# Designing a minibinder for an Asp23/Gls24 family protein

The target is an Asp23/Gls24 family envelope stress response protein from Actinomycetota.

Target sequence: MADVVQGTVTIANDVLCDIAGFVALECYGVVGMASPSLRDGVAQLLSRDKLRKGVAVTNVDERKIQVGLYIVIEHGTNLAEVSRNLTDRVKYALTHDADVQVASVDVHVQGIKVRK

Starting binder: GSSSPPKYTIDFIAALDGKGYLPRLILRLPKKPQPVEEVKNGVTLEIESATVDGNIITVRLKKPLPIPPKRVELEYDKDKKTVKVTLFNQ

Backbone model:
Amino acid sequence: MADVVQGTVTIANDVLCDIAGFVALECYGVVGMASPSLRDGVAQLLSRDKLRKGVAVTNVDERKIQVGLYIVIEHGTNLAEVSRNLTDRVKYALTHDADVQVASVDVHVQGIKVRK
Amino acid sequence: GSSSPPKYTIDFIAALDGKGYLPRLILRLPKKPQPVEEVKNGVTLEIESATVDGNIITVRLKKPLPIPPKRVELEYDKDKKTVKVTLFNQ
């Protein structure tokens, strides 16, 4: 016999980071995610299982977050257009899928890549 | 006296929908509580519903997640009939 219970689910920030990273890879002009730590001269693309390391999520309050995205863009793309589309797409995914408010999305270009 | 409900790190089965999203979690309660990581930052949402049948807890989410978590922690209070589920990707 099954009992009905009440409850909550808490989505840790690393899950939110992965959602943002997967969405970012789908955006035109984004070659990949990169680590925020460039002081050692590393602007290498993160593998698919480490995308969250290219995303920083900070909680502003209990339901509002701020998002930092660390990307490598394709040479010859318009950075303003890439950033606007990226921001819109990431805000939509987090709001729609995780029911969170997104205060800001900050785009950090860690590198520029020429494809072929 | 009173006590805090036990907390568990648990094995779970992801029951994906036809689009590959995760509408619910099927959680198997272990016999012994295990050490759990305290969540410092995250977003807490109400669940759609949950049921407990023996050692199986089924938690249905209001909005399916587009990716499955890698680890789940559970706090189940049998006396209060409440569950608190925490999802991690590490």
């Amino acid at each position: 016999m099954a009992d009905v219970v009440q409850g909550t689910v808490t989505i840790a920030n690393d899950v939110l980071c992965d959602i943002a990273g997967f969405v970012a890879l789908e955006c035109y002009g984004v070659v990949g995610m990169a680590s925020p730590s460039l002081r050692d001269g590393v602007a290498q693309l993160l593998s698919r299982d480490k995308l969250r390391k290219g995303v920083a999520v900070t909680n502003v309050d209990e339901r509002k977050i701020q998002v930092g995205l660390y990307i490598v863009i394709e040479h010859g793309t318009n950075l303003a257009e890439v950033s606007r589309n990226l921001t819109d797409r990431v805000k939509y995914a987090l709001t729609h899928d995780a029911d969170v408010q997104v205060a800001s999305v900050d785009v950090h270009v860690q590198g520029i890549k020429v494809r072929k | 006296g009173s006590s805090s409900p036990p907390k568990y790190t648990i094995d779970f089965i992801a029951a994906l929908d036809g689009k590959g999203y995760l509408p619910r979690l099927i959680l198997r309660l272990p016999k012994k509580p295990q050490p759990v990581e305290e969540v410092k930052n995250g977003v807490t949402l109400e669940i759609e519903s949950a049921t407990v049948d023996g050692n199986i807890i089924t938690v249905r989410l209001k909005k399916p997640l587009p990716i499955p978590p890698k680890r789940v922690e559970l706090e189940y209070d049998k006396d209060k009939k409440t569950v608190k589920v925490t999802l991690f990707n590490q």

All structures and outcomes here are computed rather than measured, with each change judged by how a model rates the predicted interface.

1. What happens when the binder takes V to S at position 39, G to K at position 42 and L to H at position 45? V39 and G42 only brush the target, while L45 pairs its backbone with target V9 and rests against target D99. The variant ranks far worse, so the starting design remains the baseline, the best design so far. No reliable complex emerges, possibly because histidine suits the leucine's site poorly.

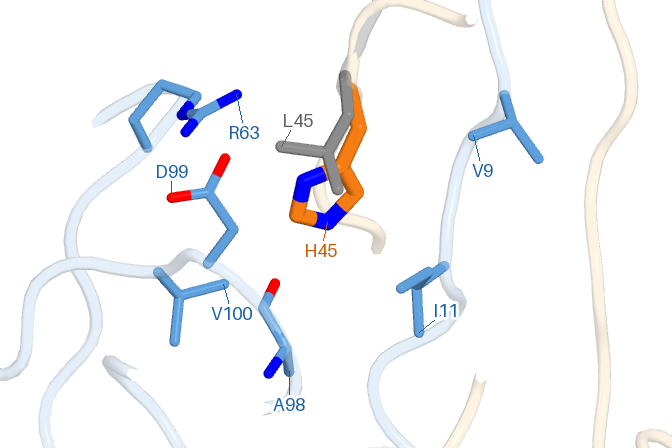
L to H at binder position 45, with the old side chain gray, the new one orange and target residues, including V9, I11 and D99, blue. Each close-up shows one of several predicted models, with close polar atoms joined by dashes; the discussion ignores those that don't recur across predictions.

2. Do the binder's strands accept A to V at position 50, V to H at position 83 and F to M at position 88? A50 pairs with target V5, V83 packs against that valine, and F88 touches target A12. The set is predicted to impair binding severely and is dropped. Crowding near target V5 is plausible, but there is no dependable pose to check.

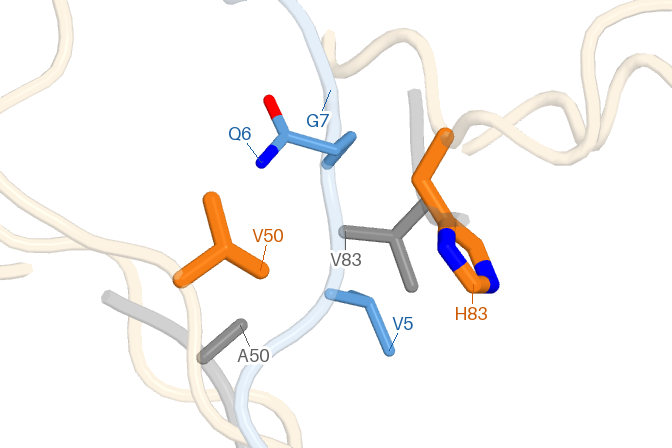
V to H at position 83 and A to V at position 50, beside target V5, Q6 and G7.

3. What about G to H at position 42, I to R at position 47 and A to Y at position 50? Binder I47 lies across target G7, T8 and V9, between the lightly engaged G42 and the backbone-paired A50. This round also ranks far worse and is discarded. The binder's placement becomes uncertain, perhaps because charge and bulk disturb its close fit along the target strand.

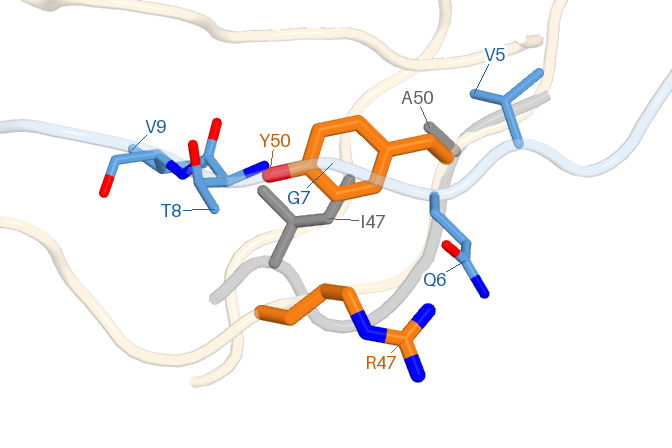
A to Y at position 50 and I to R at position 47, along target V5 through V9.

4. How does F to L at position 88 fare alone? This binder strand residue lays its ring against target A12. The change is predicted to improve binding and enters the baseline. Leucine only grazes target A12 and V15, and two neighboring contacts disappear, so the contacts do not explain the gain.

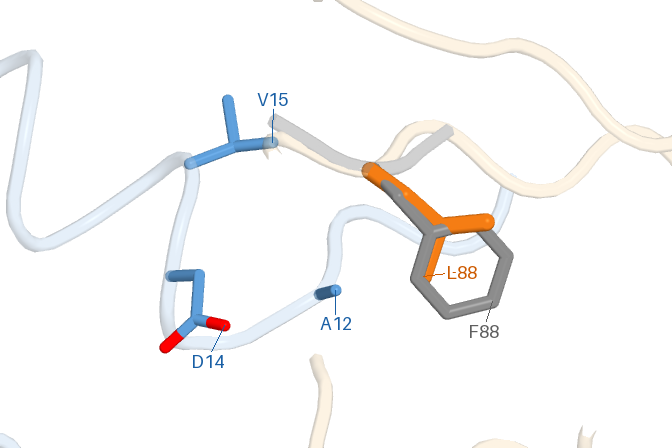
F to L at position 88, near target A12, D14 and V15.

5. Can the binder use V to Y at positions 43 and 52, with N to R at position 89? V43 packs against target L16, R63 and V100, V52 meets target V5, and N89 hydrogen-bonds to target D18. Predicted binding diminishes sharply, and the baseline stands. No trustworthy pose results, and the tyrosines may be too large for the valines' sites.

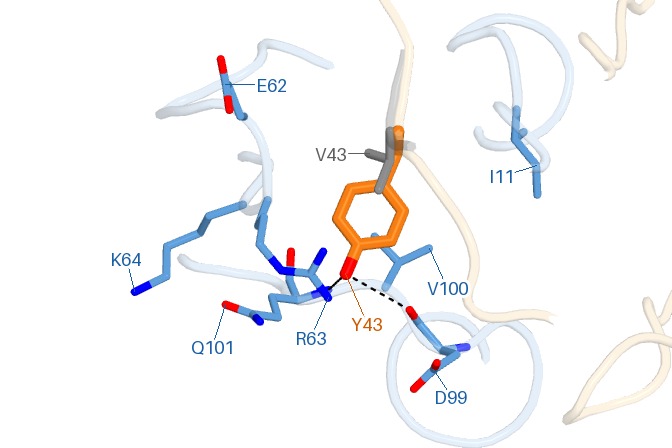
V to Y at position 43, near target I11, R63 and V100.

6. What does P to N at position 66 do? This proline, in a binder loop, touches target I19 and D97. The ranking hardly moves, so proline stays. Asparagine, which has the backbone NH that proline lacks, forms a backbone hydrogen bond with target D97 but leaves I19. Gains and losses here and elsewhere may cancel.

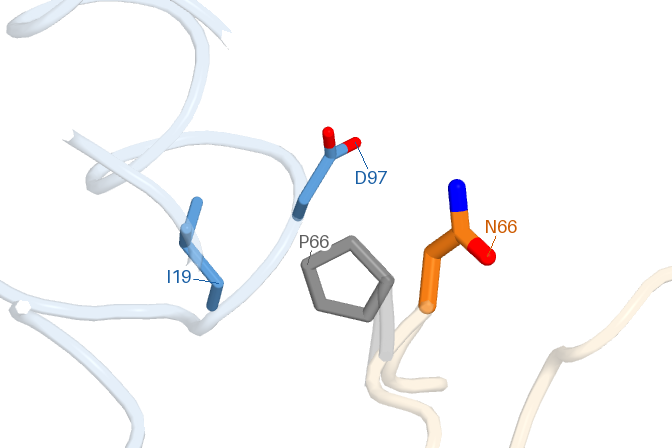
P to N at position 66, beside target I19 and D97.

7. Does Y to K at position 21 matter? The binder's loop tyrosine both packs against and hydrogen-bonds to target D97. Predicted binding is about the same, and tyrosine is retained. Lysine makes a salt bridge with that aspartate, apparently an even trade.

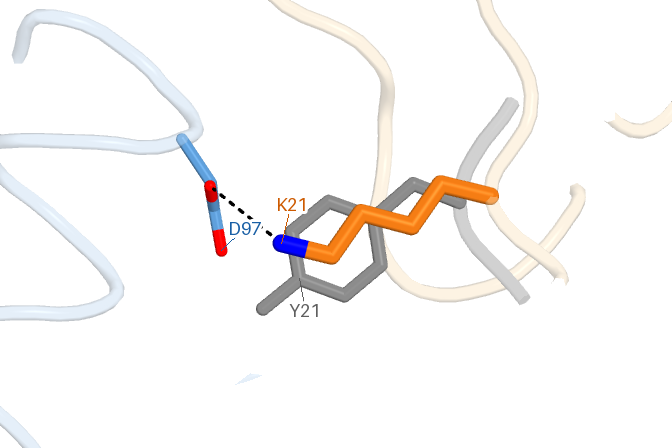
Y to K at position 21, beside target D97.

8. What if P to N at position 66 returns with E to P at position 46 and T to V at position 51? Binder E46 skims target G7 and T8, T51 touches target V4, and P66 still meets target I19 and D97. The trio ranks better and becomes the baseline. P46 now meets target R63, V51 meets target A2, and N66 hydrogen-bonds to target D97. Binder L25 and L45 also gain nonpolar packing against target V9 and I11, respectively. Since N66 alone is neutral, the gain probably needs at least one of its companions.

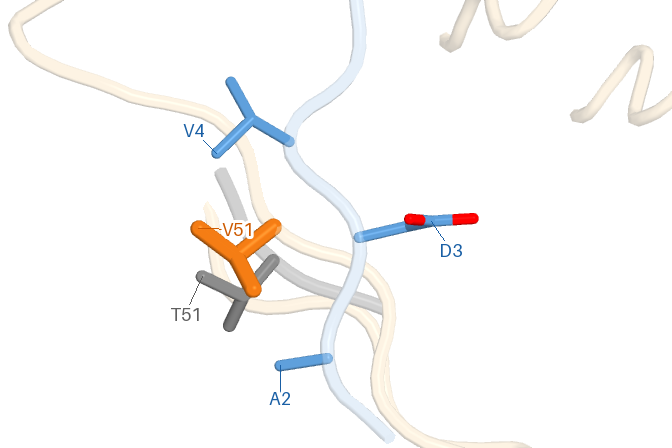
T to V at position 51 near target A2, D3 and V4, with the old binder overlaid on the new pose.

9. How does the binder respond to V to G at position 51, L to F at position 65 and L to M at position 87? V51 touches target A2, L65 target A98, and L87 target V9 and I11. These changes are predicted to impair binding greatly and are set aside. F65 reaches target I11, but binder positions 45 and 87 lose it, and G51 makes little contact. Disrupted nonpolar packing is a likely cause.

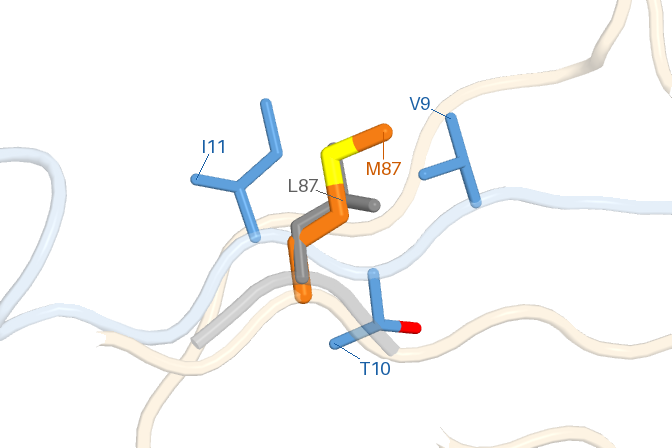
L to M at position 87, against target V9, T10 and I11.

10. What follows from L to F at position 45, L to Y at position 61 and V to G at position 85? All sit in binder strands, L45 against target I11 and the others against target V9. The result ranks far worse, leaving the baseline intact. F45 touches more target residues, yet binder G85 and L25 no longer pack against target V9. Extra contacts need not mean a better fit.

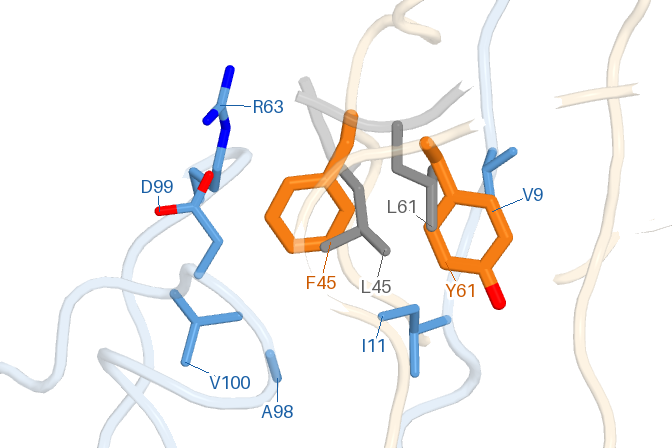
L to F at position 45 and L to Y at position 61, near target V9, I11 and D99.

11. Where do T to V at position 9, G to I at position 42 and I to L at position 47 lead? Binder T9 has no lasting target contact, G42's backbone bonds to target N59, and I47 covers target G7 and V9. Predicted binding falls steeply, and none is kept. I42 adds packing against target T10 and I11, but binder L47 and L25 lose target V9, which may matter more.

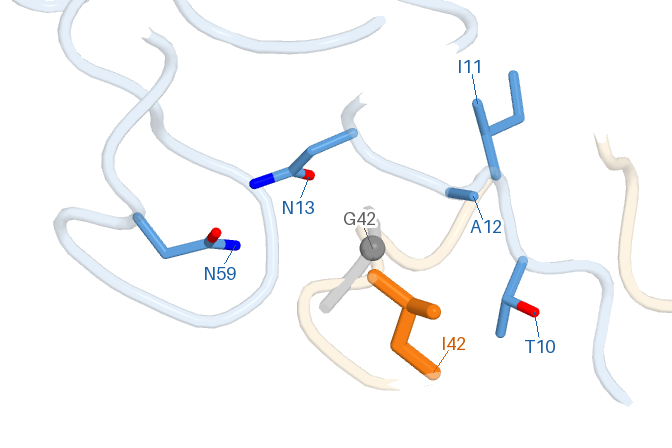
G to I at position 42, near target T10, I11 and N59.

12. And K to R at position 7, N to D at position 41 and G to Y at position 42? Binder K7 makes no stable contact, while N41 and G42 use their backbones to bond to target N13 and N59. This round is predicted to boost binding, and all three carry forward. Both bonds persist, D41 adds packing against target N13, and Y42 lies against target T10. Binder V43 also gains target I11. A snugger strand may be the reason, though no change is tested alone.

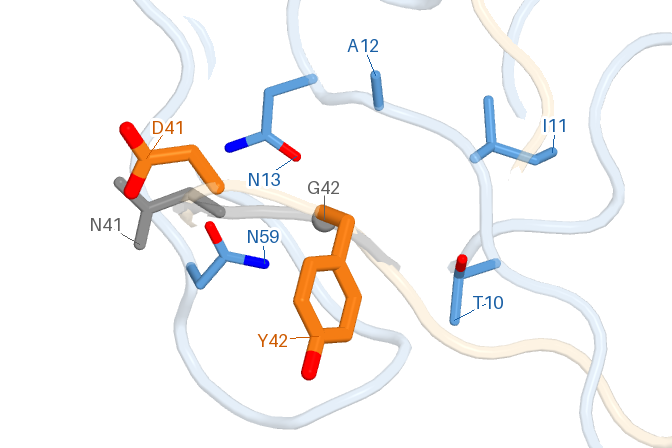
G to Y at position 42 and N to D at position 41, near target T10, N13 and N59.

13. What comes of K to V at position 81? This binder strand lysine packs against target V5 and pairs with target Q6. Valine ranks worse, so lysine stays. Backbone pairing survives, but the V5 contact goes, suggesting that lysine's long hydrocarbon stem reaches where valine cannot.

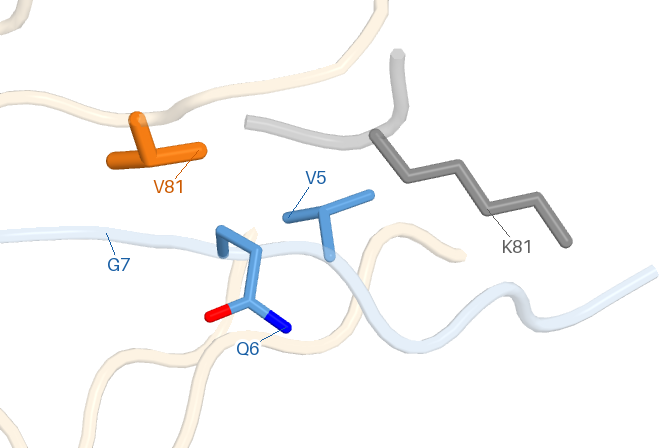
K to V at position 81 near target V5, Q6 and G7, with the old binder overlaid on the new pose.

14. How do Y to N at position 42, N to S at position 66 and I to N at position 67 fare? Binder Y42 touches target T10, N66 bonds to target D97, and I67 nestles among target I11, V15, I19, D97 and A98. They are predicted to diminish binding greatly and are rejected. N42 and S66 still make hydrogen bonds, but N67 has no lasting contact, probably because a polar amide suits that largely nonpolar patch poorly.

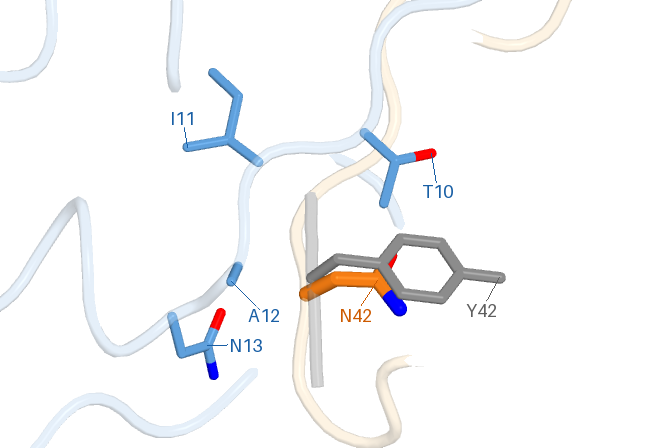
Y to N at position 42, along target T10 through N13.

15. What is the effect of I to N at position 47, N to H at position 66 and N to I at position 89? In the binder's loops, I47 covers target G7 through V9, N66 bonds to target D97, and N89 bonds to target D14 and D18. The variant ranks far worse, and the baseline holds. All three still touch the target, but H66 and I89 lose those hydrogen bonds, a plausible cost.

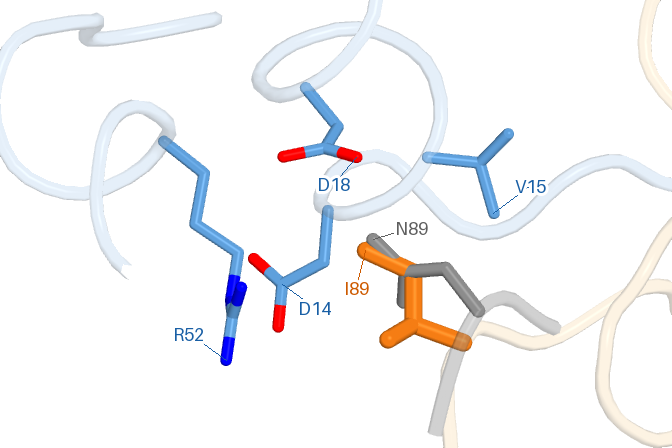
N to I at position 89, near target D14, V15 and D18.

16. Does L to I at position 45 make a difference? Binder L45 pairs with target V9 and packs against target I11 and D99. Isoleucine is predicted to improve binding and joins the baseline. It keeps those contacts and adds packing against target V9, although binder L87 loses its own. Branching close to the backbone generally suits strands and may fit this site better.

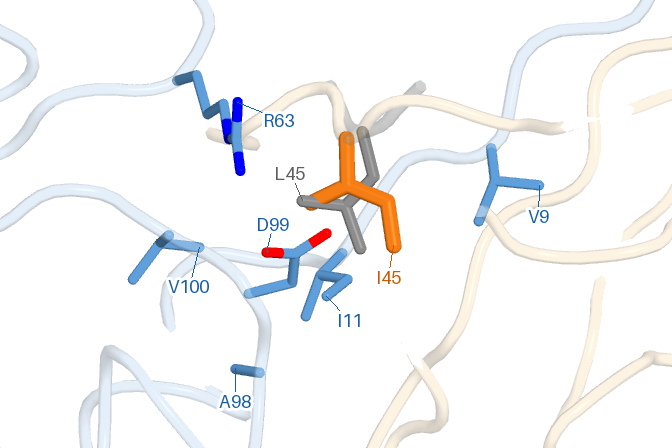
L to I at position 45, near target V9, I11 and D99.

17. What of A to R at position 50, P to I at position 64 and L to F at position 87? Binder A50 sits against target V5, P64 grazes target H96, and L87 meets target I11. The combination ranks far worse and is dropped. R50 spreads over target V5 through G7 and F87 reaches target V9, while binder I47 loses target G7 and binder L25 loses target V9. The larger side chains may displace useful neighbors.

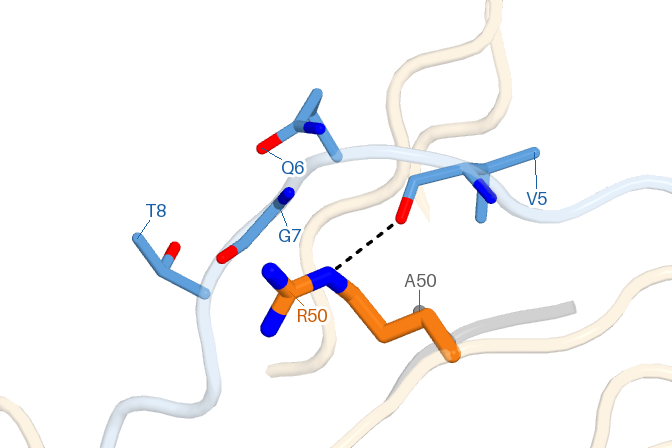
A to R at position 50, along target V5 through T8.

18. Is the binder sensitive to a charge reversal, D to K at position 53? This strand aspartate touches target A2. The ranking is essentially unchanged, and aspartate remains. Lysine makes the same contact, suggesting that charge matters little here.

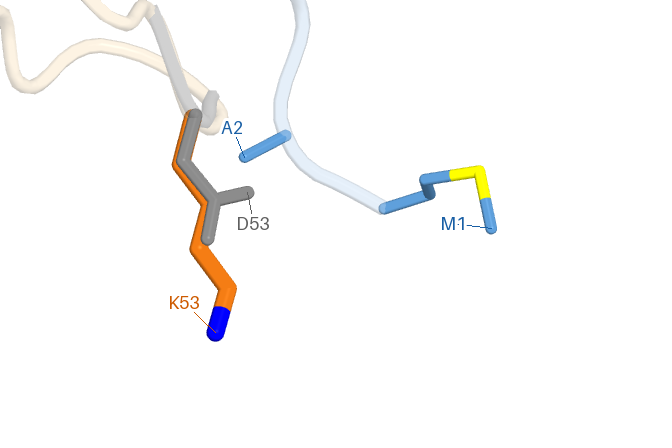
D to K at position 53, beside target M1 and A2.

19. How does L to Y at position 65 play out? The binder's loop leucine rests against target A98. Tyrosine is predicted to impair binding and is not kept. It reaches target I11, but binder I67 loses that contact, and binder K63 loses target T95 and H96. As with phenylalanine in round 9, the ring may intrude on its neighbors' packing.

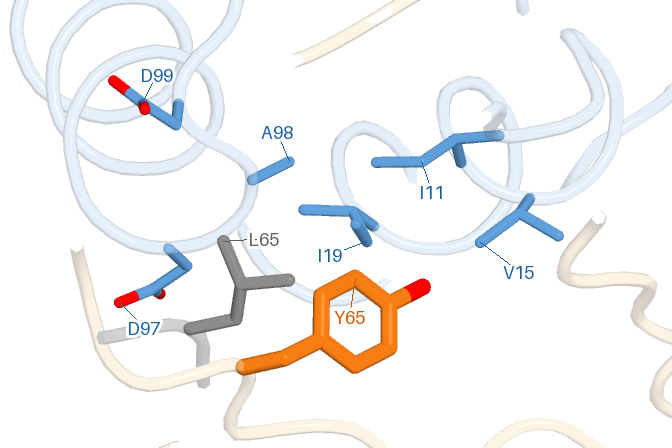
L to Y at position 65, near target I11, D97 and A98.

The best design combines the changes from rounds 4, 8, 12 and 16. It ranks far better than the start, and its interface is predicted with confidence.

Final binder: GSSSPPRYTIDFIAALDGKGYLPRLILRLPKKPQPVEEVKDYVTIPIESAVVDGNIITVRLKKPLNIPPKRVELEYDKDKKTVKVTLLNQ

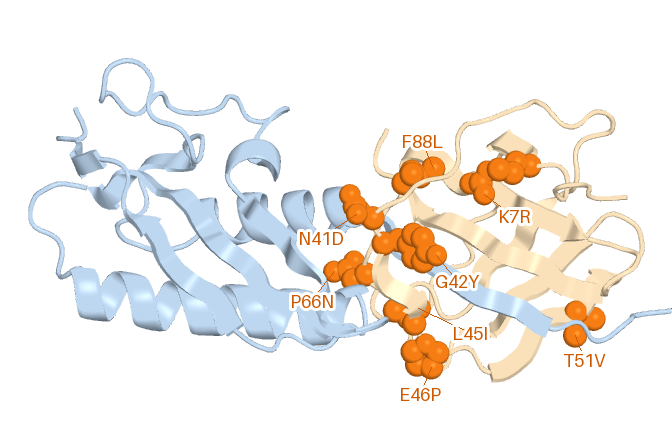
The final complex, with the target pale blue, the binder pale orange and side chains that differ from the start as orange spheres.

The predictions favor a binder that grips the target's extended N-terminal segment, D3 through N13, by backbone pairing. Binder positions 41, 43, 45, 50 and 52 form one run of these bonds, and 81, 83, 85 and 87 form another. Around target V9 and I11, they favor medium-sized aliphatic side chains: V43, I45, I47, I67 and L87, with L65 against nearby target A98. Near target V5, the favored binder has a small A50, valines at 52 and 83, and the long K81. Single changes support I45, L65, K81 and L88, while the evidence for the others, and for D41, Y42, P46 and V51, comes from combinations.

Polar target residues are met by hydrogen bonds, from binder Y21 and N66 to target D97 and from binder N89 to target D14 and D18. Binder positions 21 and 53 tolerate lysine. The predictions disfavor an aromatic ring at 65 or valine at 81 and, less certainly, polar or bulky replacements in the aliphatic core, even when these touch more of the target.